# Substitutions in a minibinder against a DsbA family protein

The target is a DsbA family protein from Pontivivens ytuae, and the binder is a helical miniprotein of 77 residues. All structures and binding outcomes here are computed predictions, not measurements.

Target sequence: MSRRDSLKTAAALAALGLMPGAAFAQEGEGPLTRTFSIGEDDAPVHIIEYASLTCPHCATFHTSVFPRLREEYVDGGQVRFEFREVYFDRLGLWGGMLARCGGGMRYFGIVDLLLKNQPAWSRAASPTDAVAELRRIGAQAGLTEAQMDECLADAELAEALVAKYQEHMEEHAISGTPAFVINGRMHSNMSYDDFTRLIDAELS

Starting design: MTLEELLEAFEEALKRGNKFKAQRVLYQIRKKVKKLKEQGVDVAEEVAEEVERLLRKYGYDVDGDVWEIMLRILRKL

Computed backbone of the complex, before any changes:
């Protein structure tokens, strides 16, 4: 590579690196280790879900309960729903890294696809097969191979995510997944009717 | 808690198969090691070696799981 080509590459990277990432860092979190949530920031009820992307019960919650909860409470502005990942295994961590590829703009869409297709990647015959399935899901969500190459090989991201997860574990003492914190109170997994009862009580 | 008490709690969590508790106690160990280093006592490598020994003693897969990453974080203190 010539010195001129290296300078052009460095200038392009410097221009991209000069984007105002400082705004994201002001809260003590990087852009990719930030909290991911949906719903109105000022919603009267805040639900935190602790979930492993490889947990079958988490997949069941997201396919059978969460769509109703989102439609009835999140979309109407009553609930802000925050998703916090639990890393029991390397595959769940790889899933969390995939969800953040491309700057995390597709986070919830990728999480939905991962949980919908959980057996294919979480129970793949080998780590190579698991990564292939993860990349297929990322491509379905609109990620390029270059985006996935960059994020899935990012050891600093992996360490930052695990460190953030450890910090969350101190904040809330969870004993299984999925676990839910509703306006500061811990709950284990529950039925949709139990969710509505608890949310409605907080709204009254 | 002292570092010794935290290592005992970590071993007990591993023995019982309580992965959540073990990971939570490991973070408490990490914080204690960091505080000791700020006070001029550097035990990060020794503690990481003991944590790794305990994980292997109770049959946990250190190299194929997030334990390796948590140990790497601890060793970098």
């Amino acid at each position: 590579m010539s010195r001129r080509d290296s300078l052009k590459t460095a200038a392009a990277l410097a221009a991209l690196g000069l984007m105002p990432g400082a705004a994201f860092a002001q809260e003590g979190e990087g852009p990719l280790t930030r909290t991911f949530s949906i719903g109105e920031d000022d919603a009267p009820v805040h639900i935190i879900e602790y979930a492993s992307l490889t947990c079958p019960h988490c997949a069941t919650f997201h396919t059978s309960v969460f769509p109703r909860l989102r439609e009835e409470y999140v979309d109407g502005g009553q609930v802000r729903f925050e998703f916090r990942e639990v890393y029991f295994d390397r595959l769940g961590l790889w899933g969390g890294m995939l969800a953040r590829c491309g700057g995390g703009m597709r986070y919830f869409g990728i999480v939905d696809l991962l949980l919908k297709n959980q057996p294919a990647w979480s129970r793949a015959a080998s780590p190579t097969d698991a990564v292939a399935e993860l990349r297929r899901i990322g491509a379905q969500a609109g990620l390029t191979e270059a985006q996935m190459d960059e994020c899935l090989a990012d050891a600093e991201l992996a360490e930052a995510l695990v460190a953030k997860y450890q910090e969350h574990m101190e904040e809330h003492a969870i004993s299984g997944t999925p676990a839910f914190v509703i306006n500061g109170r811990m709950h284990s997994n529950m039925s949709y009717d139990d969710f509505t009862r608890l949310i409605d009580a907080e709204l009254s | 808690m002292t570092l010794e008490e935290l290592l005992e709690a970590f071993e007990e969590a591993l023995k019982r198969g309580n992965k959540f508790k073990a990971q939570r106690v490991l973070y408490q160990i990490r914080k204690k090691v960091k505080k000791l280093k700020e006070q001029g006592v550097d035990v990060a490598e020794e503690v990481a070696e003991e944590v790794e020994r305990l994980l292997r003693k109770y049959g946990y897969d250190v190299d194929g799981d997030v334990w390796e990453i948590m140990l790497r974080i601890l060793r970098k203190l």

The binder sits on two of its helices. On helix 2, Phe20 lies among target loops, against Phe88 and Ile174 to Thr177. Gln23 hydrogen-bonds to target Tyr165 and the Tyr87 backbone, and Tyr27 rests on target Gln166, Glu167 and Glu170.

On helix 4, Val66, Ile69, Met70 and Ile73 cover a patch that includes target Leu93 and Val162, while Arg72 and Lys76 form salt bridges with target Glu159. This design is the first reference, meaning the best so far, from which each variant is made and against which it is judged.

## 1. Positions 20 and 68

Tyrosine in place of Phe20 and arginine in place of Glu68 leave predicted affinity about level. Tyr20 gains a hydrogen bond to the target's Thr177 backbone but leaves Val86. Arg68 puts a like charge beside target Arg90, where there was a salt bridge. The effects may cancel, or both may be small. The reference stands.

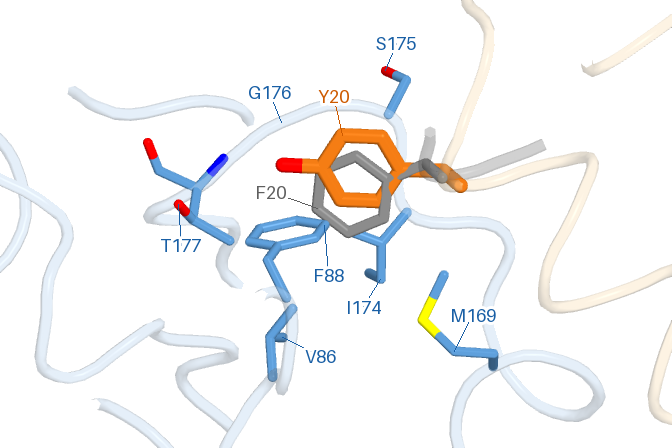
Tyrosine (orange) in place of Phe20 (gray), with target residues including Phe88 and Thr177 in blue. Only one of the repeated predictions is pictured each time, with dashes for its possible hydrogen bonds; the text counts only contacts that most of the models share.

## 2. Positions 73 and 76

Arginine in place of both Ile73 and Lys76 gives a predicted gain. Arg73 trades packing on target Val162 for a hydrogen bond to Gln166, and Arg76 keeps the bridge to target Glu159. Binder Asp61 takes over from Glu68 in pairing with target Arg90. Long cationic side chains plausibly suit this polar, acidic edge, and both carry forward.

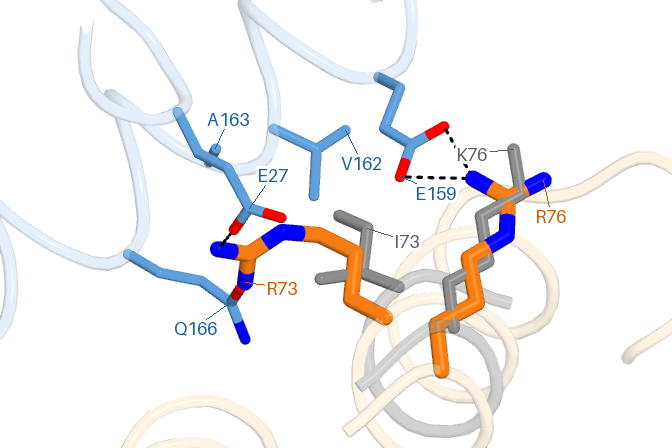
Arginine in place of Ile73 and Lys76, near target Glu159, Val162 and Gln166.

## 3. Positions 27 and 69

With lysine in place of Tyr27 and histidine in place of Ile69, predicted affinity falls sharply. The binder cannot be placed reliably, so its new contacts are unknown. Ile69 lay against target Ala158, Glu159 and Val162, where a polar ring may fit poorly, but losing Tyr27 could matter too.

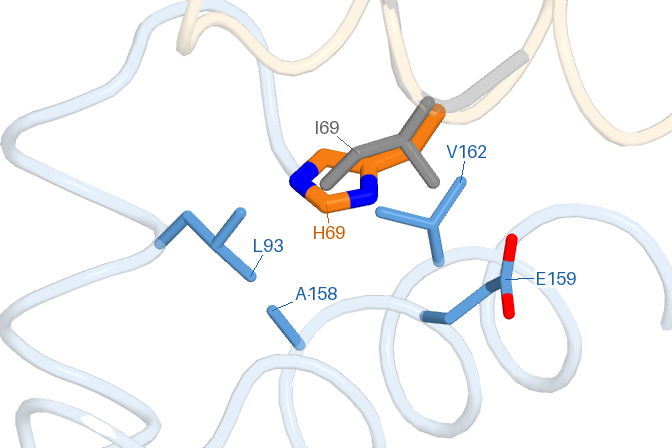
Histidine in place of Ile69, with target Ala158, Glu159 and Val162.

## 4. Positions 63 and 66

Glutamate in place of Asp63 and alanine in place of Val66 bring a large predicted loss. The backbone at 63 still bonds to target Arg90. Val66 touched target Tyr87, Asp89, Leu93 and Val162, whereas alanine reaches only Tyr87, so lost packing seems the likelier cause.

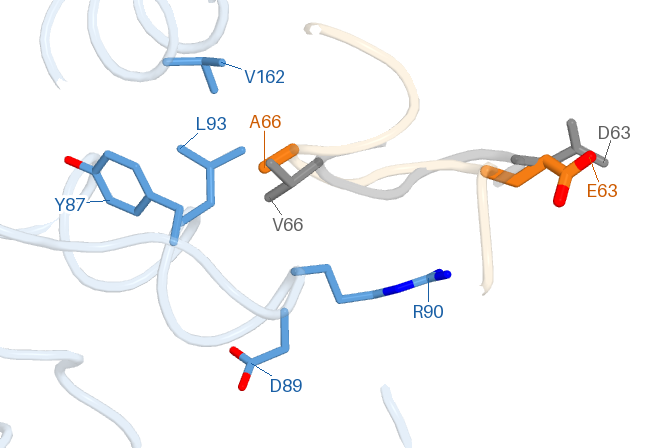
Alanine in place of Val66 and glutamate in place of Asp63, near target Tyr87, Arg90 and Leu93.

## 5. Positions 24 and 70

Tyrosine in place of Arg24, with glutamate in place of Met70, is computed to be strongly unfavorable. Tyr24 meets target Met169 but gives up a hydrogen bond to the Ile174 backbone. Glu70 bonds to target Gln166 yet leaves Tyr165 and sets a charge against Val162, probably at a cost in desolvation.

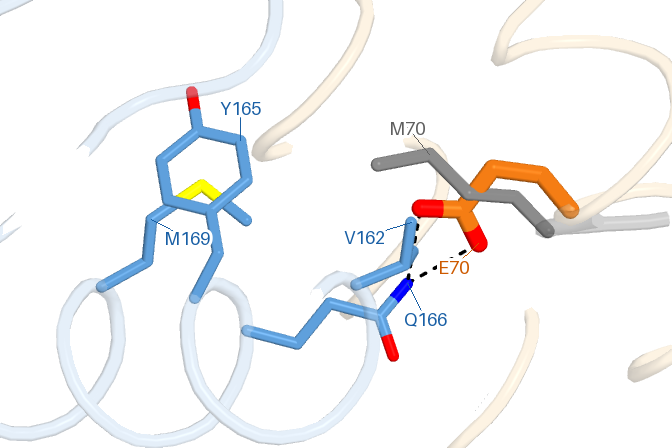
Glutamate in place of Met70, near target Val162, Tyr165 and Gln166.

## 6. Positions 66, 73 and 76

Leucine in place of Val66, alanine in place of Arg73 and asparagine in place of Arg76 are expected to hurt badly. The binder shifts, and Leu66 keeps valine's partners except target Val162. Positions 73 and 76 let go of target Glu159 and Gln166, which may explain much of the loss.

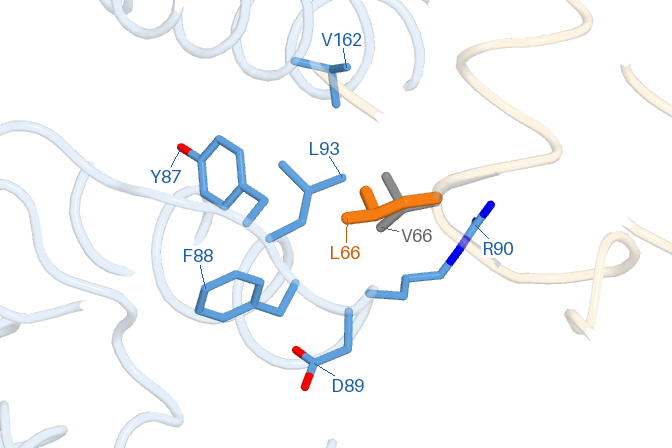
Leucine in place of Val66 near target Tyr87 and Leu93, with the old binder overlaid on the new pose.

## 7. Positions 20 and 23

Alanine in place of Phe20 and leucine in place of Gln23 produce a large predicted loss. No trustworthy binding geometry emerges. Presumably alanine is too small to cover the target loops, and leucine's side chain cannot replace the hydrogen bonds to target Tyr87 and Tyr165.

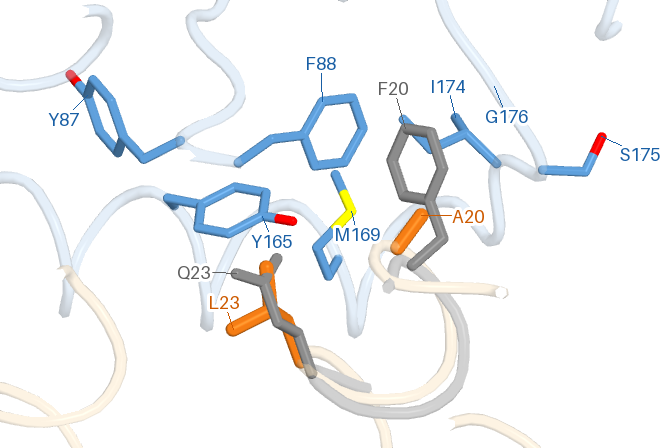
Alanine in place of Phe20 and leucine in place of Gln23, with target Tyr87, Phe88 and Tyr165.

## 8. Positions 23 and 65

With histidine in place of Gln23 and glutamine in place of Asp65, predicted affinity rises. His23 keeps the packing and hydrogen bond with target Tyr165, loses the Tyr87 bond, and bonds through its own backbone to target Gln166. Gln65 exchanges a salt bridge with target Arg90 for contact with Leu93 and a hydrogen bond to Trp94. Either substitution could be responsible, and both enter the reference.

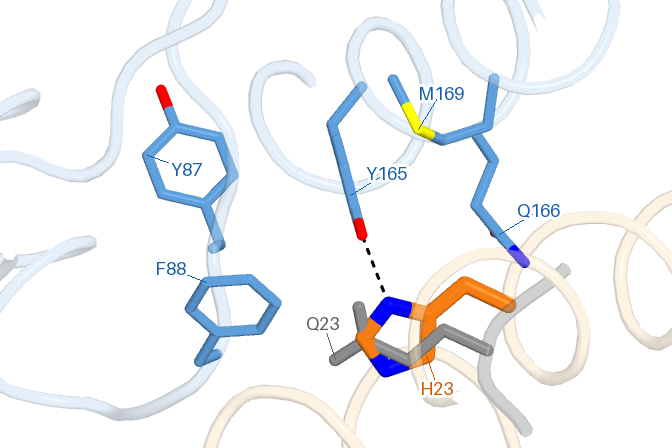
Histidine in place of Gln23, near target Tyr87, Tyr165 and Gln166.

## 9. Positions 26 and 27

Methionine in place of Leu26 and phenylalanine in place of Tyr27 are computed to be roughly neutral. Met26 finds no lasting contact. Phe27 moves from target Glu167 and Glu170 toward the less polar Tyr165 and Met169, while binder Lys31 loses its bridge to target Glu170, perhaps an even trade. Neither is kept.

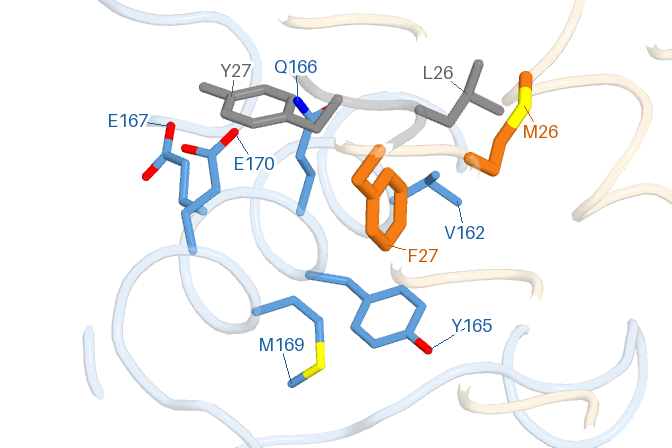
Phenylalanine in place of Tyr27 and methionine in place of Leu26, near target Tyr165, Gln166 and Met169.

## 10. Positions 63, 69 and 72

Phenylalanine in place of Asp63, methionine in place of Ile69 and lysine in place of Arg72 lower predicted affinity steeply. Each sheds an interaction with the target: position 63 its backbone bond to Arg90, 69 its packing against Val162, and 72 its bridge to Glu159. Their shares cannot be separated.

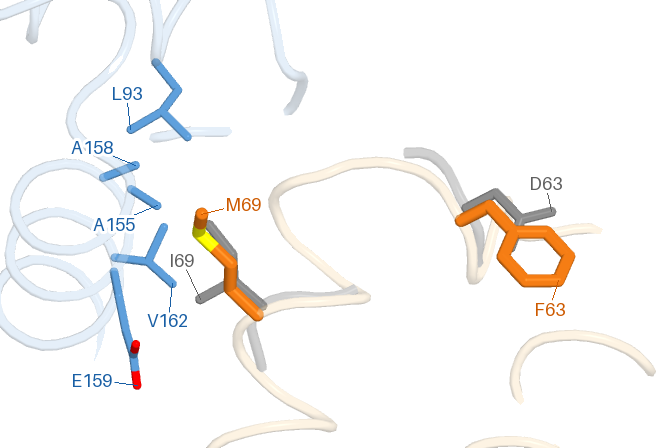
Methionine in place of Ile69 and phenylalanine in place of Asp63, with target Ala158, Glu159 and Val162.

## 11. Positions 23 and 27

Lysine in place of His23 and arginine in place of Tyr27 are expected to hurt considerably. Lys23 bonds to the target's Tyr87 backbone but no longer to Tyr165 or Gln166. Arg27 keeps tyrosine's neighbors, so contacts explain the drop only partly. Flexible, charged chains may pack less well than rings here.

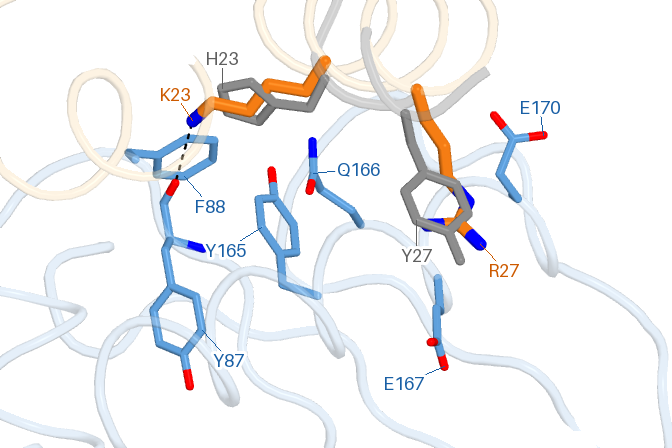
Lysine in place of His23 and arginine in place of Tyr27, near target Tyr165, Gln166 and Glu170.

## 12. Positions 20, 27 and 51

Leucine in place of Phe20, phenylalanine in place of Tyr27 and leucine in place of Val51 are computed to be favorable. Leu20 covers less of the target but holds Phe88 and Ile174 to Gly176, and binder Lys19 regains a hydrogen bond to the target's Phe88 backbone. Phe27 sits as in variant 9, while Leu51, on helix 3, has no stable contact with the target. The source of the gain is unresolved, and all three carry forward.

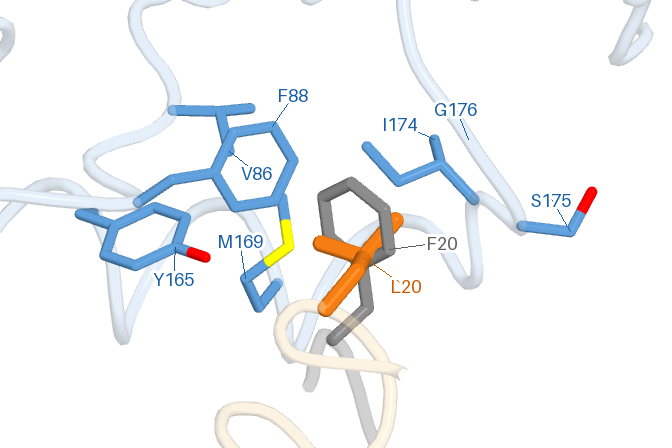
Leucine in place of Phe20, near target Phe88, Ile174 and Gly176.

## 13. Positions 20 and 23

Phenylalanine in place of Leu20 and glycine in place of His23 give a large predicted loss. Phe20 keeps leucine's contacts and served in earlier references, which points toward glycine. It abandons target Phe88 and Tyr165 and may also loosen helix 2.

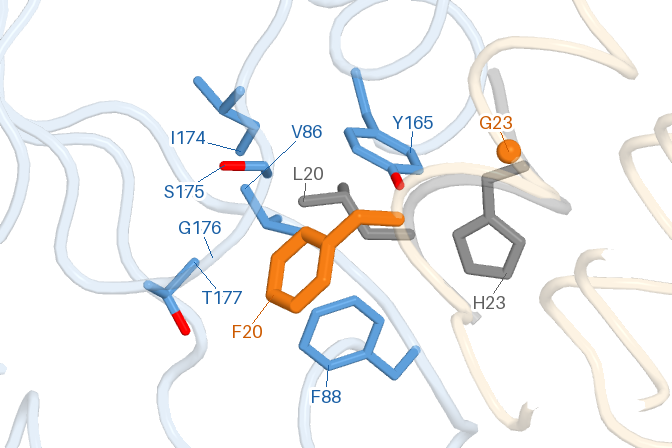
Phenylalanine in place of Leu20 and glycine in place of His23, near target Phe88 and Tyr165.

## 14. Positions 27 and 76

With arginine in place of Phe27 and isoleucine in place of Arg76, predicted affinity falls. The binder moves, Arg27 loses target Tyr165 and Met169, and Ile76 cannot pair with target Glu159. A restored bridge from binder Lys31 to target Glu170 apparently does not compensate.

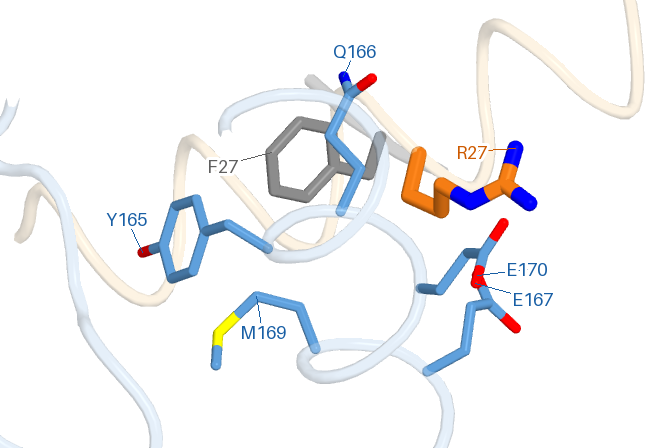
Arginine in place of Phe27, near target Tyr165, Gln166 and Met169.

## 15. Positions 23 and 27

Glutamine in place of His23 and tyrosine in place of Phe27 make little predicted difference. Both restore starting residues: Gln23 bonds to target Tyr165 and the Tyr87 backbone, and Tyr27 returns toward target Glu170. The two pairings seem comparable in this background, and the reference is unchanged.

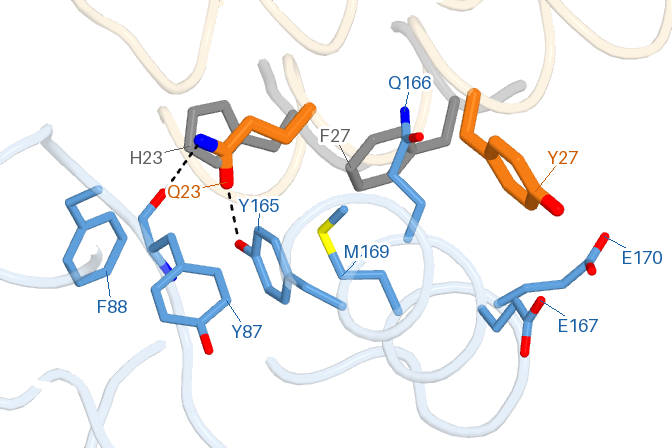
Glutamine in place of His23 and tyrosine in place of Phe27, near target Tyr87, Tyr165 and Glu170.

## 16. Positions 65 and 70

Tyrosine in place of both Gln65 and Met70 is computed to be highly unfavorable. Tyr65 leaves target Leu93 and Trp94 to bond with the Phe88 and Asp89 backbone. Tyr70 retains methionine's partners, though its rigid ring may fit them less well.

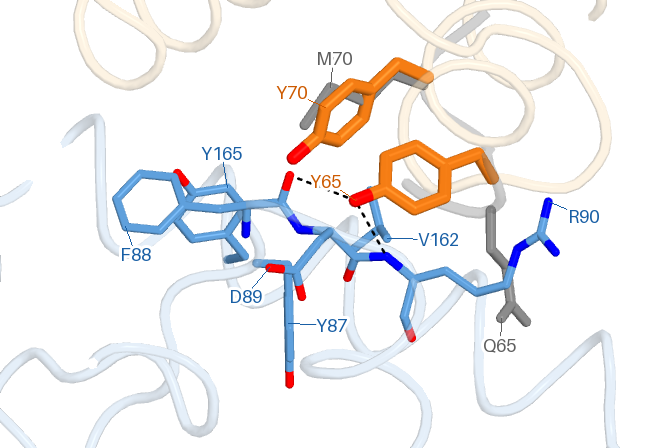
Tyrosine in place of Gln65 and Met70 near target Phe88, Asp89 and Tyr165, with the old binder overlaid on the new pose.

## 17. Positions 65 and 73

Glutamate in place of Gln65 and tyrosine in place of Arg73 yield a predicted loss. Glu65 turns from target Leu93 and Trp94 to Arg90. Tyr73 still touches target Ala163 but lacks arginine's hydrogen bond to Gln166 and its salt bridge to target Glu27. Either change could account for the result.

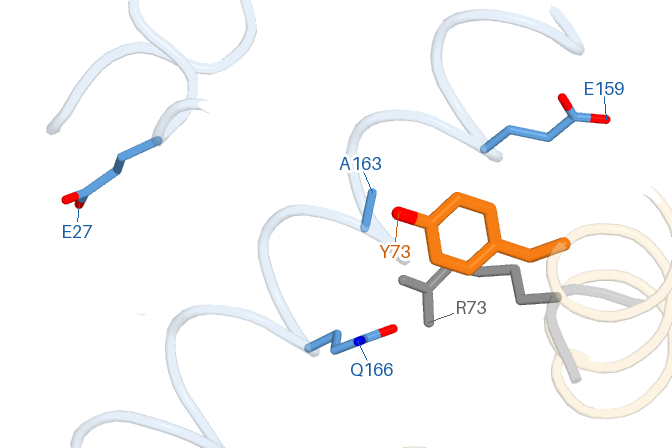
Tyrosine in place of Arg73, near target Glu27, Ala163 and Gln166.

## What the target wants from a binder

The best design is variant 12, which also carries the substitutions of variants 2 and 8 and shows a large predicted gain over the start.

Final design: MTLEELLEAFEEALKRGNKLKAHRVLFQIRKKVKKLKEQGVDVAEEVAEELERLLRKYGYDVDGQVWEIMLRRLRRL

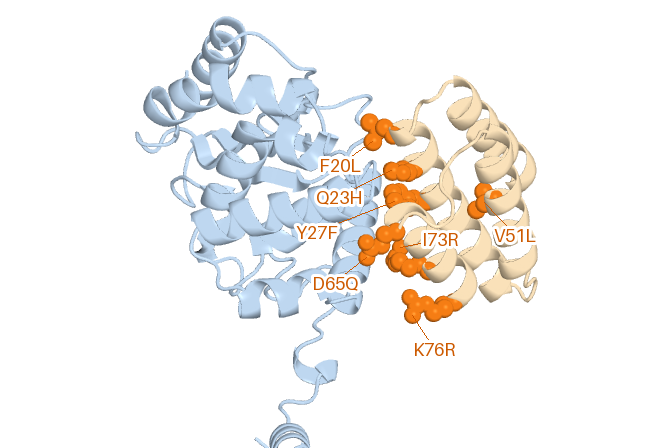
The final complex, with the target pale blue, the binder pale orange and side chains that differ from the start as orange spheres.

Because substitutions come in groups, preferences at single positions are inferences. On binder helix 2, the predictions favor a sizeable hydrophobic residue at 20, against target Phe88 and the Ile174 loop. They also favor histidine or glutamine at 23, hydrogen-bonded to target Tyr165, and an aromatic ring at 27.

On helix 4, they favor Val66, Ile69 and Met70 over the target patch formed by Tyr87, Leu93, Val162 and Tyr165. Around it, they favor glutamine at 65 reaching target Trp94, arginines at 72 and 76 pairing with target Glu159, and arginine at 73 engaging target Glu27 and Gln166.

The predicted losses argue against very small residues at 20, 23 or 66, leucine or lysine at 23, positive charge at 27, polar or aromatic replacements at 69 and 70, and removing the arginines that face the target's acidic edge.